# Fitting an antibody to the helical face of an isomerase

The antibody covered a largely helical surface of (4S)-4-hydroxy-5-phosphonooxypentane-2,3-dione isomerase from Betaproteobacteria. Alanines and valines there offered nonpolar packing, flanked by acidic side chains and a lysine.

Target sequence: MSYVLQVALRIKKENVDAFMKKVLENAAHARGEPGCRHFDVLVDPKDPTHAMLYEIYDDEAAFVAHQATEHFKKYVAEAVPLLESRERIVWSLAR

Starting antibody variable domains: VH: QVQLVQSGAEVKKPGASVKVSCKASGYTFTDHSIHWVRQAPGQGLEWVGWISAGTGTTFYAQKFRGRVTMTRDTSISTAYMELSRLRSDDTAVYYCARYNQEELFPALGYWGRGTLVTVSS VL: QAVLTQPPSVSGAPGQRVTISCTGSSSNKGGYSVVHWYQQLPGTAPKLLIYGDDLRPSGVPDRFSGSKSGTSASLAITGLQAEDEADYYCQSFDITTREFVFGGGTQLTVL

The predicted pose of the binder on its target:
């Protein structure tokens, strides 16, 4: 069963450019993972502080693998503090 | 406080099955996964697998696939590990541990006290 | 499958510094996996000591520290105390097989 994440992000106003650089770096590394099928960083065209991550993994074990990586640790340490808030919701693909 | 309380010691014959329980308290059971780790006498730690308490999804170490089944009952916040076709080299202490699903730094942060399973003829 | 190699034993005198190595690897394709450390006192369950290579959970004294360079991780204990006598395990993750992997363990003796 595929493991799909929707992560809503609110970026601190002064940190938008810095956060985007770091999250795009993490996304690029994540796409190299054996179990990551998809990793997009979406931006709200009307509000640069509002973004979303759209992630698809082969299964939950593949997401656990993502969380075990050094690039995820770096993202958490350096990018997550630049956020005002984040909310993760898990989905499954209906097809 | 987070606690994981495991069922008592078991003595089994070769070929039998054993089911160990792990009752969780002090947190929202369905938000995290439970891992099972065993330790044979005088030996190191060996990972067996995990179960997502929320979804019931399981993932087992290759060595145990076909012999291990992990389940949970969300109504009583309890995870279970069943190991079948027991052999003498399955004699070990079986630990449950909570995988901290804190988004930032997941690790095996809370452990049960272990359940000794002895397999002898 | 990743293999984590630890020395079988180390020893030190009270007040000294000891280190425990964890060498192996991420046999890996998409990135390096972080290393966690667990302390197991005699007759007890393991306890998380260091996570994410170098982070300390609340309640763990700062005389315990972790580091990692490439495929080699290290646990350092300064100001060694008698109660530090325990087994220490490193643990990492094989992102290809998706299995958790423990090192063989290191027995620390305080002389």
């Amino acid at each position: 069963m595929s493991y799909v994440l929707q992560v809503a992000l609110r970026i601190k106003k002064e940190n938008v450019d810095a956060f985007m650089k770091k999250v795009l770096e993490n996304a690029a590394h994540a796409r190299g993972e054996p179990g990551c099928r998809h990793f997009d960083v979406l931006v709200d065209p009307k509000d640069p502080t509002h973004a979303m991550l759209y992630e698809i993994y082969d299964d939950e074990a593949a997401f656990v693998a993502h969380q075990a990586t050094e690039h995820f640790k770096k993202y958490v340490a350096e990018a997550v503090p630049l956020l005002e808030s984040r909310e993760r919701i898990v989905w499954s693909l209906a097809r | 406080q987070v606690q994981l309380v495991q069922s008592g010691a078991e003595v089994k014959k070769p070929g039998a099955s054993v089911k160990v329980s792990c009752k969780a308290s002090g947190y929202t059971f369905t938000d995290h996964s439970i891992h099972w780790v065993r330790q044979a006498p005088g030996q190191g730690l060996e990972w067996v697998g995990w179960i997502s308490a929320g979804t019931g999804t399981t993932f087992y170490a290759q060595k145990f696939r076909g012999r291990v089944t992990m389940t949970r009952d969300t109504s009583i916040s309890t995870a279970y590990m069943e190991l079948s076709r027991l052999r003498s080299d399955d004699t070990a202490v079986y630990y449950c541990a909570r995988y901290n699903q804190e988004e930032l730094f997941p690790a095996l942060g809370y452990w049960g006290r272990g359940t000794l399973v002895t397999v002898s003829s | 499958q990743a293999v984590l190699t630890q020395p079988p034993s180390v020893s030190g005198a009270p007040g000294q510094r000891v280190t425990i190595s964890c060498t192996g690897s991420s046999s890996n394709k998409g990135g390096y996996s972080v290393v966690h450390w667990y302390q197991q006192l005699p007759g007890t369950a393991p306890k998380l000591l260091i996570y994410g290579d170098d982070l300390r959970p609340s309640g763990v004294p700062d005389r315990f520290s972790g580091s990692k360079s490439g495929t080699s991780a290290s646990l350092a204990i300064t100001g060694l105390q008698a109660e530090d006598e325990a087994d220490y395990y490193c643990q990492s993750f094989d992102i290809t097989t998706r299995e958790f992997v423990f090192g063989g363990g290191t027995q620390l003796t305080v002389l």

None of these antibodies was made or assayed; all structures and binding effects were computed. Numbering runs sequentially along each chain, without an antibody numbering scheme.

At the start, heavy-chain Leu104 and Phe105 rested against target Val76. Light-chain Arg98 formed salt bridges with target Asp58 and Asp59, as did light-chain Asp53 and Asp54 with target Lys73. Each mutant was compared with the baseline, the best design up to that point.

## 1. Heavy-chain E103S/L104I

Once E103S/L104I was introduced, the predicted interaction weakened, and the baseline stood. Heavy-chain Ile104 kept leucine's contacts with target Val76 and Val80 and added target Phe72 and Arg86. Position 103 only grazed the target as either glutamate or serine. These contacts did not explain the loss.

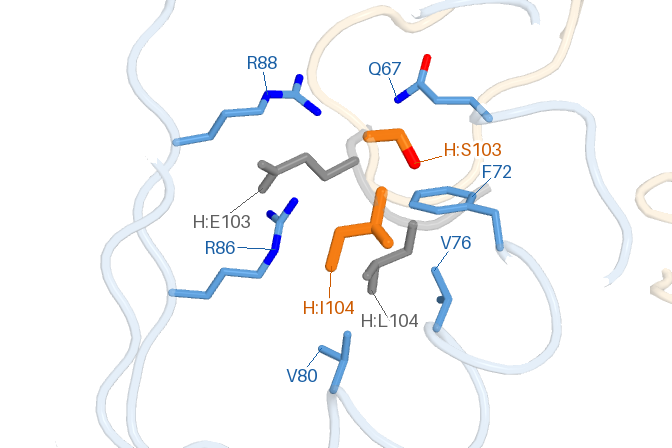
Heavy-chain E103S/L104I near target Phe72, Val76, Val80 and Arg86, with old side chains gray, new ones orange and target residues blue. These views use one predicted model apiece and draw its polar contacts as dashes; the text counts only contacts that most of the models share.

## 2. Light-chain V34W/R98H

In the V34W/R98H mutant, the modelled interaction was weakened, and both swaps were discarded. Light-chain Trp34 hydrogen-bonded to the target backbone but gave up valine's packing against target Glu70 and Lys73. Light-chain His98, shorter than arginine and mostly neutral, lost the salt bridges to target Asp58 and Asp59. Either change could have been responsible.

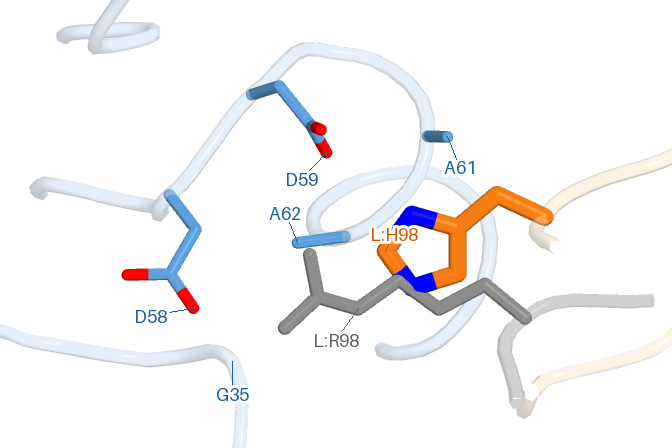
Light-chain R98H beside target Asp58, Asp59, Ala61 and Ala62.

## 3. Heavy-chain W50G/L104Y with light-chain D53K

The W50G/L104Y/D53K mutant was dropped: it was predicted to bind far worse. It could not be placed reliably on the target, so only the old contacts offered clues. Glycine removed the heavy-chain Trp50 ring that had covered target Glu60, Ala61 and Val64, while tyrosine might have crowded target Val76 and Val80. Light-chain Lys53 put a positive charge where aspartate had paired with target Lys73.

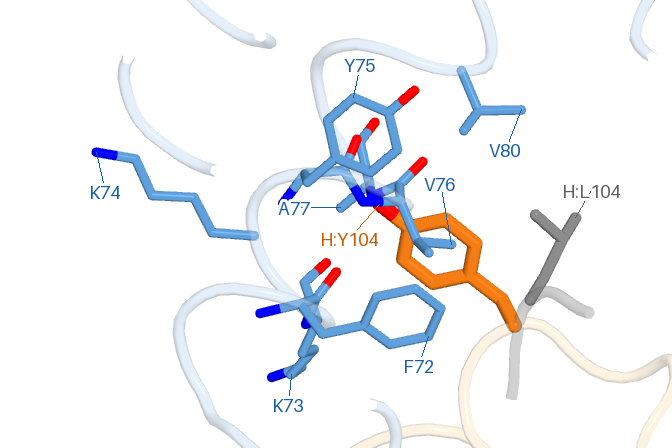
Heavy-chain L104Y laid onto the earlier pose, near target Phe72, Val76 and Val80.

## 4. Heavy-chain E103H with light-chain V34N

When binding was computed for E103H/V34N, the mutant bound far less strongly than the baseline and was set aside. No dependable complex emerged. Heavy-chain Glu103 had been peripheral, whereas light-chain Val34 had lain against target Glu70 and Lys73. Polar asparagine may have suited the hydrocarbon parts of those side chains poorly, although its effect was not isolated.

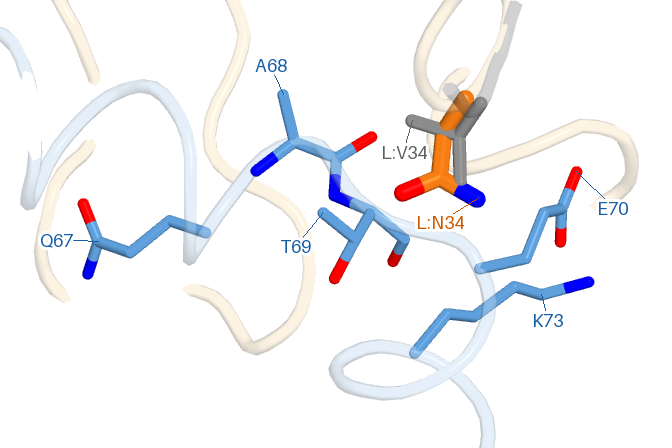
Light-chain V34N laid onto the earlier pose, near target Ala68, Glu70 and Lys73.

## 5. Light-chain S33A/R98K

Where S33A/R98K was made, predicted affinity climbed, and this mutant became the baseline. Light-chain Lys98 kept the salt bridge to target Asp59 but not to Asp58, and Ala33, like serine, merely brushed the surface. Nearby, the backbone of light-chain Gly30 gained hydrogen bonds to target His29, Gly32 and His71. A better-seated loop may have outweighed the lost charge pair.

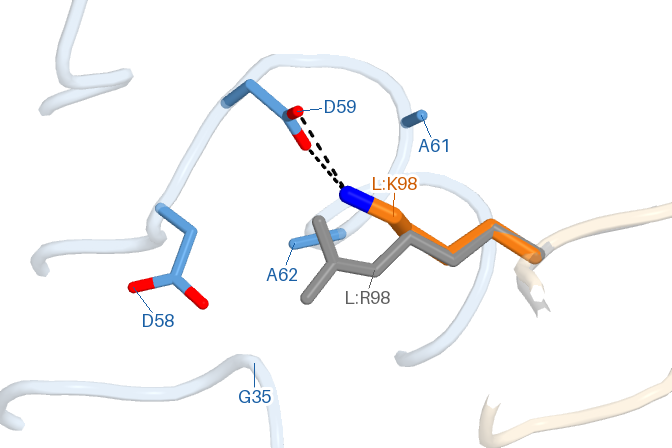
Light-chain R98K near target Asp58, Asp59, Ala61 and Ala62.

## 6. Heavy-chain E102Q with light-chain K98R

Once E102Q/K98R was introduced, the computed interaction strengthened, and both swaps were carried forward. The restored light-chain Arg98 spanned target Asp58 and Asp59 with its broad guanidinium group. Heavy-chain position 102 made no lasting contact before or after, but removing its charge may have eased repulsion from this acidic surface. The two contributions could not be separated.

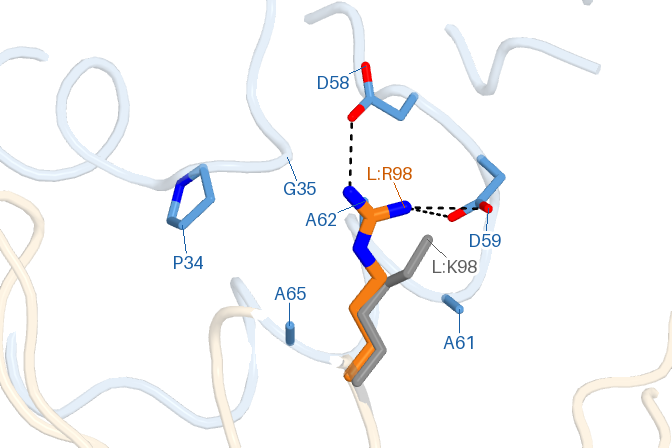
Light-chain K98R near target Asp58, Asp59, Ala61 and Ala62.

## 7. Light-chain F93L/I95K

In the F93L/I95K mutant, the predicted interaction was greatly weakened, leaving the baseline unchanged. Light-chain Leu93 reached target Val64, Ala65 and Ala68, whereas the baseline's phenylalanine met only Ala68. However, light-chain Lys95 lost isoleucine's contact with target Pro34, and light-chain residues 28 to 30 lost contacts with the same target loop. Loosening at that edge plausibly cost more than the new packing supplied.

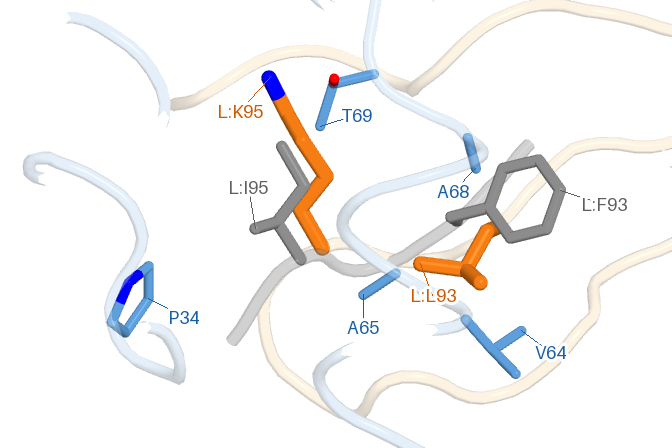
Light-chain F93L/I95K with target Pro34, Val64, Ala65 and Ala68.

## 8. Heavy-chain E103L/F105L with light-chain F93L

The E103L/F105L/F93L mutant was a keeper: predicted to bind better, it became the baseline. Heavy-chain Leu105 retained phenylalanine's contacts with target Lys73 and Val76 and exchanged target Ala77 for Phe72. Heavy-chain Leu103 only skimmed target Gln67 but removed another negative charge.

Light-chain Leu93 again covered target Val64, Ala65 and Ala68, this time with light-chain Ile95 retained and touching target Thr69. Light-chain Asp53 also regained its salt bridge to target Lys73. Leucine may have fitted these helical surfaces better than flat rings did, but no single swap could be credited.

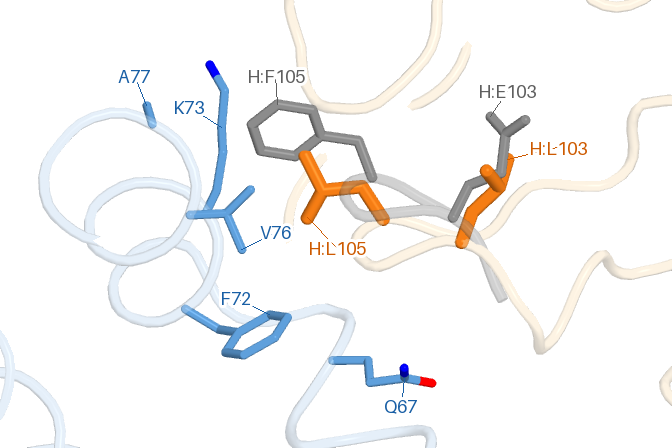
Heavy-chain E103L/F105L with target Gln67, Phe72, Lys73 and Val76.

## 9. Heavy-chain L105F with light-chain I95K

Assessed for binding, L105F/I95K was predicted to hold the target far less strongly than the baseline and was rejected. Its placement was too uncertain to assign new contacts. The swaps replaced aliphatic side chains in both chains, perhaps disturbing packing at target Phe72 and Thr69 together.

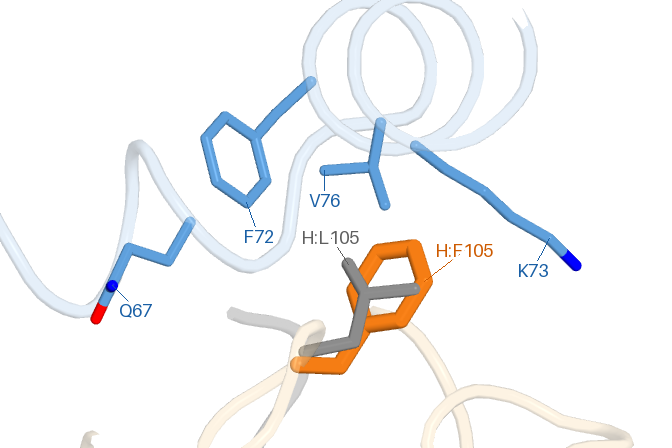
Heavy-chain L105F near target Gln67, Phe72, Lys73 and Val76.

## 10. Heavy-chain L105F/P106Y with light-chain I95K

Where L105F/P106Y/I95K was made, expected affinity fell, and the baseline remained. Heavy-chain Phe105 kept leucine's partners. Heavy-chain Tyr106, replacing a proline that had rested on target Gln67, reached target Phe63 and Val64 and hydrogen-bonded to Glu60. Light-chain Lys95 bonded to the backbone of target Ala68. The antibody shifted, however, losing contacts at heavy-chain Phe59 and Tyr99 and light-chain Tyr32. The new interactions apparently did not repay those losses.

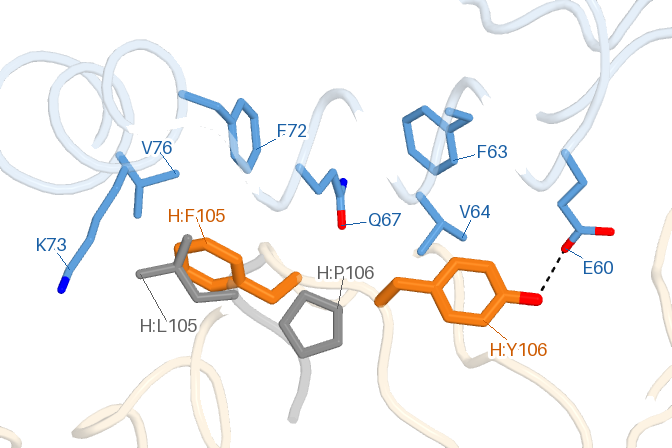
Heavy-chain L105F/P106Y with target Glu60, Phe63, Val64 and Phe72.

## 11. Heavy-chain Q101L/P106Y

Once Q101L/P106Y was introduced, the modelled interaction weakened sharply, and neither swap was kept. Heavy-chain Gln101 had hydrogen-bonded to target Glu60 and, through its backbone, to target Arg88. Leucine, lacking the side-chain amide, made no steady contact. Heavy-chain Tyr106 reached target Val64, but heavy-chain Tyr99, Leu104 and Leu105 each lost packing, suggesting a disturbance across the loop.

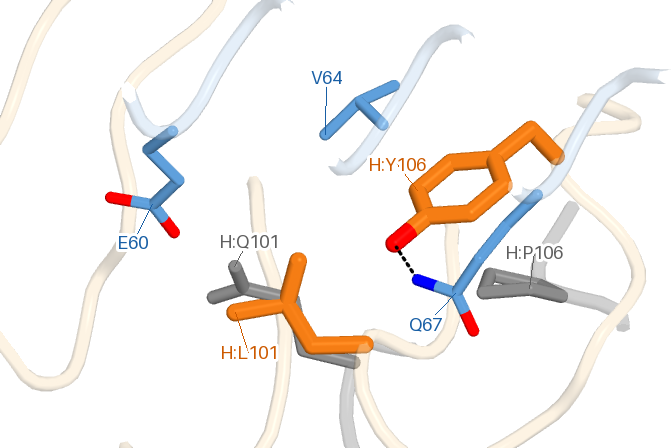
Heavy-chain Q101L/P106Y near target Glu60, Val64 and Gln67.

## 12. Heavy-chain L105F/P106Y

In the L105F/P106Y mutant, the computed interaction was greatly weakened, and the baseline held. Heavy-chain Phe105 traded target Lys73 for Gln67, and heavy-chain Tyr106 again bonded to target Glu60. The antibody shifted and shed contacts as in mutant 10. That mutant differed only by light-chain I95K and had lost less, so the lysine appeared to soften the loss in this shifted arrangement.

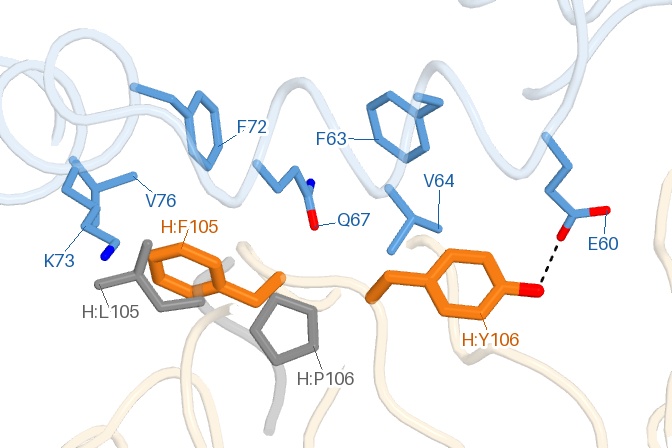
Heavy-chain L105F/P106Y with target Glu60, Gln67, Phe72 and Lys73.

## 13. Heavy-chain S52M with light-chain Y32K

The S52M/Y32K mutant showed no clear gain or loss in predicted binding and was not adopted. Heavy-chain Met52 lay against target Glu60, which serine had scarcely reached. Light-chain Lys32 preserved the backbone hydrogen bond to target Glu70 and added packing there. The salt bridge between light-chain Asp53 and target Lys73 disappeared, perhaps offsetting these additions.

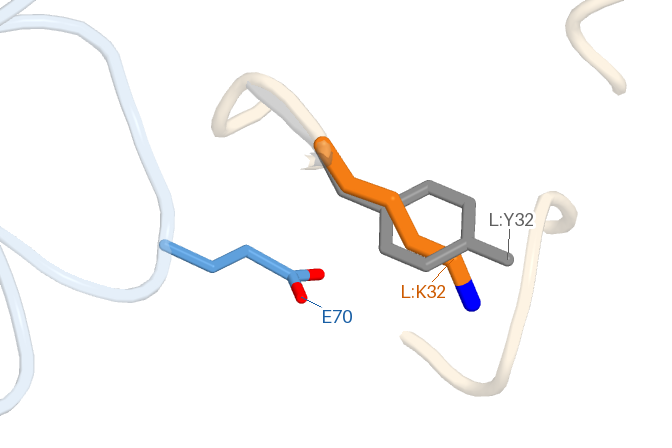
Light-chain Y32K beside target Glu70.

## 14. Heavy-chain Y99F/Q101L/L105F

When binding was modelled for Y99F/Q101L/L105F, the mutant bound far less strongly than the baseline and was discarded. Heavy-chain Phe99 added contact with target Glu60, and heavy-chain Phe105 with target Gln67. Heavy-chain Leu101 settled against target Leu5, Phe63 and Arg88 but forfeited glutamine's hydrogen bond to target Glu60. The antibody moved, separating heavy-chain Trp50 and Phe59 from target Ala61. Extra nonpolar contact again seemed a poor trade for the established fit.

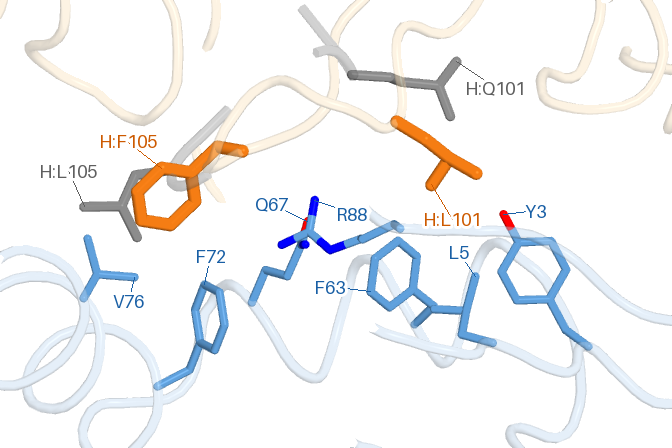
Heavy-chain Q101L/L105F with target Leu5, Phe63, Phe72 and Arg88.

## 15. Heavy-chain P106Y with light-chain R98K

Where P106Y/R98K was made, predicted affinity declined, and the swaps were dropped. Heavy-chain Tyr106 exchanged proline's contact with target Gln67 for Val64, which heavy-chain Tyr99 lost, as in every mutant carrying P106Y. The two rings may have competed for that site. Light-chain Lys98 also gave up target Asp58, although mutant 5 had improved despite the same loss.

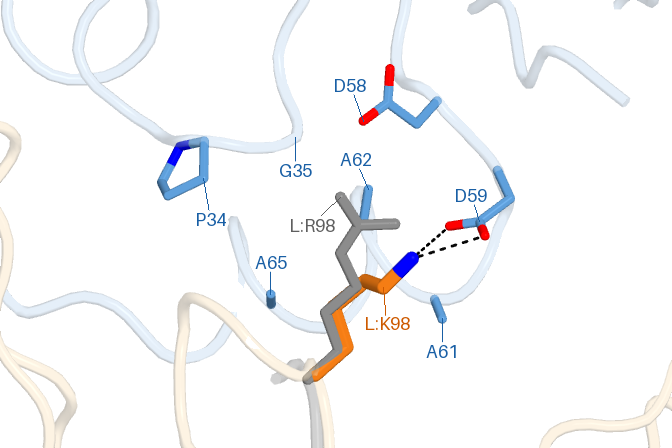
Light-chain R98K beside target Asp58, Asp59, Ala61 and Ala62.

## The final design and the target's preferences

Mutant 8 was the best overall, with a confidently modelled interface and far better predicted binding than the start. It carried heavy-chain E102Q/E103L/F105L and light-chain S33A/F93L.

Final sequence: VH: QVQLVQSGAEVKKPGASVKVSCKASGYTFTDHSIHWVRQAPGQGLEWVGWISAGTGTTFYAQKFRGRVTMTRDTSISTAYMELSRLRSDDTAVYYCARYNQQLLLPALGYWGRGTLVTVSS VL: QAVLTQPPSVSGAPGQRVTISCTGSSSNKGGYAVVHWYQQLPGTAPKLLIYGDDLRPSGVPDRFSGSKSGTSASLAITGLQAEDEADYYCQSLDITTREFVFGGGTQLTVL

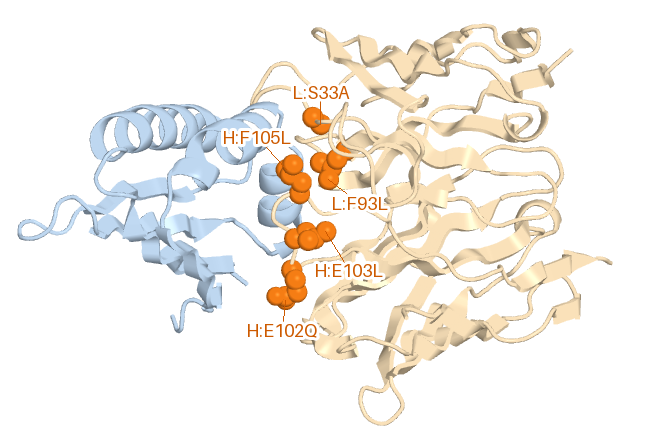
The final complex, with the target pale blue, the antibody pale orange and side chains that differ from the start as orange spheres.

Because the swaps came in groups, preferences at single positions remained inferences. Along the target's helices, the predictions favored aliphatic side chains: heavy-chain Leu104 and Leu105 over target Phe72, Val76 and Val80, and light-chain Val34, Leu93 and Ile95 around target Ala68 and Thr69. Aromatic heavy-chain Trp50, Phe59 and Tyr99 and light-chain Phe100 covered target Ala61 and Val64.

At the charged sites, the favored design paired light-chain Arg98 with target Asp58 and Asp59, light-chain Asp53 and Asp54 with target Lys73, and light-chain Lys68 with target Glu70. Heavy-chain Gln101 supplied an amide for target Glu60, and heavy-chain positions 102 and 103 were uncharged, although neutralizing 103 did not guarantee a gain.

The predictions disfavored combinations that stripped away these partners, restored phenylalanine at heavy-chain 105, or placed tyrosine at heavy-chain 106 or lysine at light-chain 95. They favored preserving the established fit over adding contacts that shifted the antibody.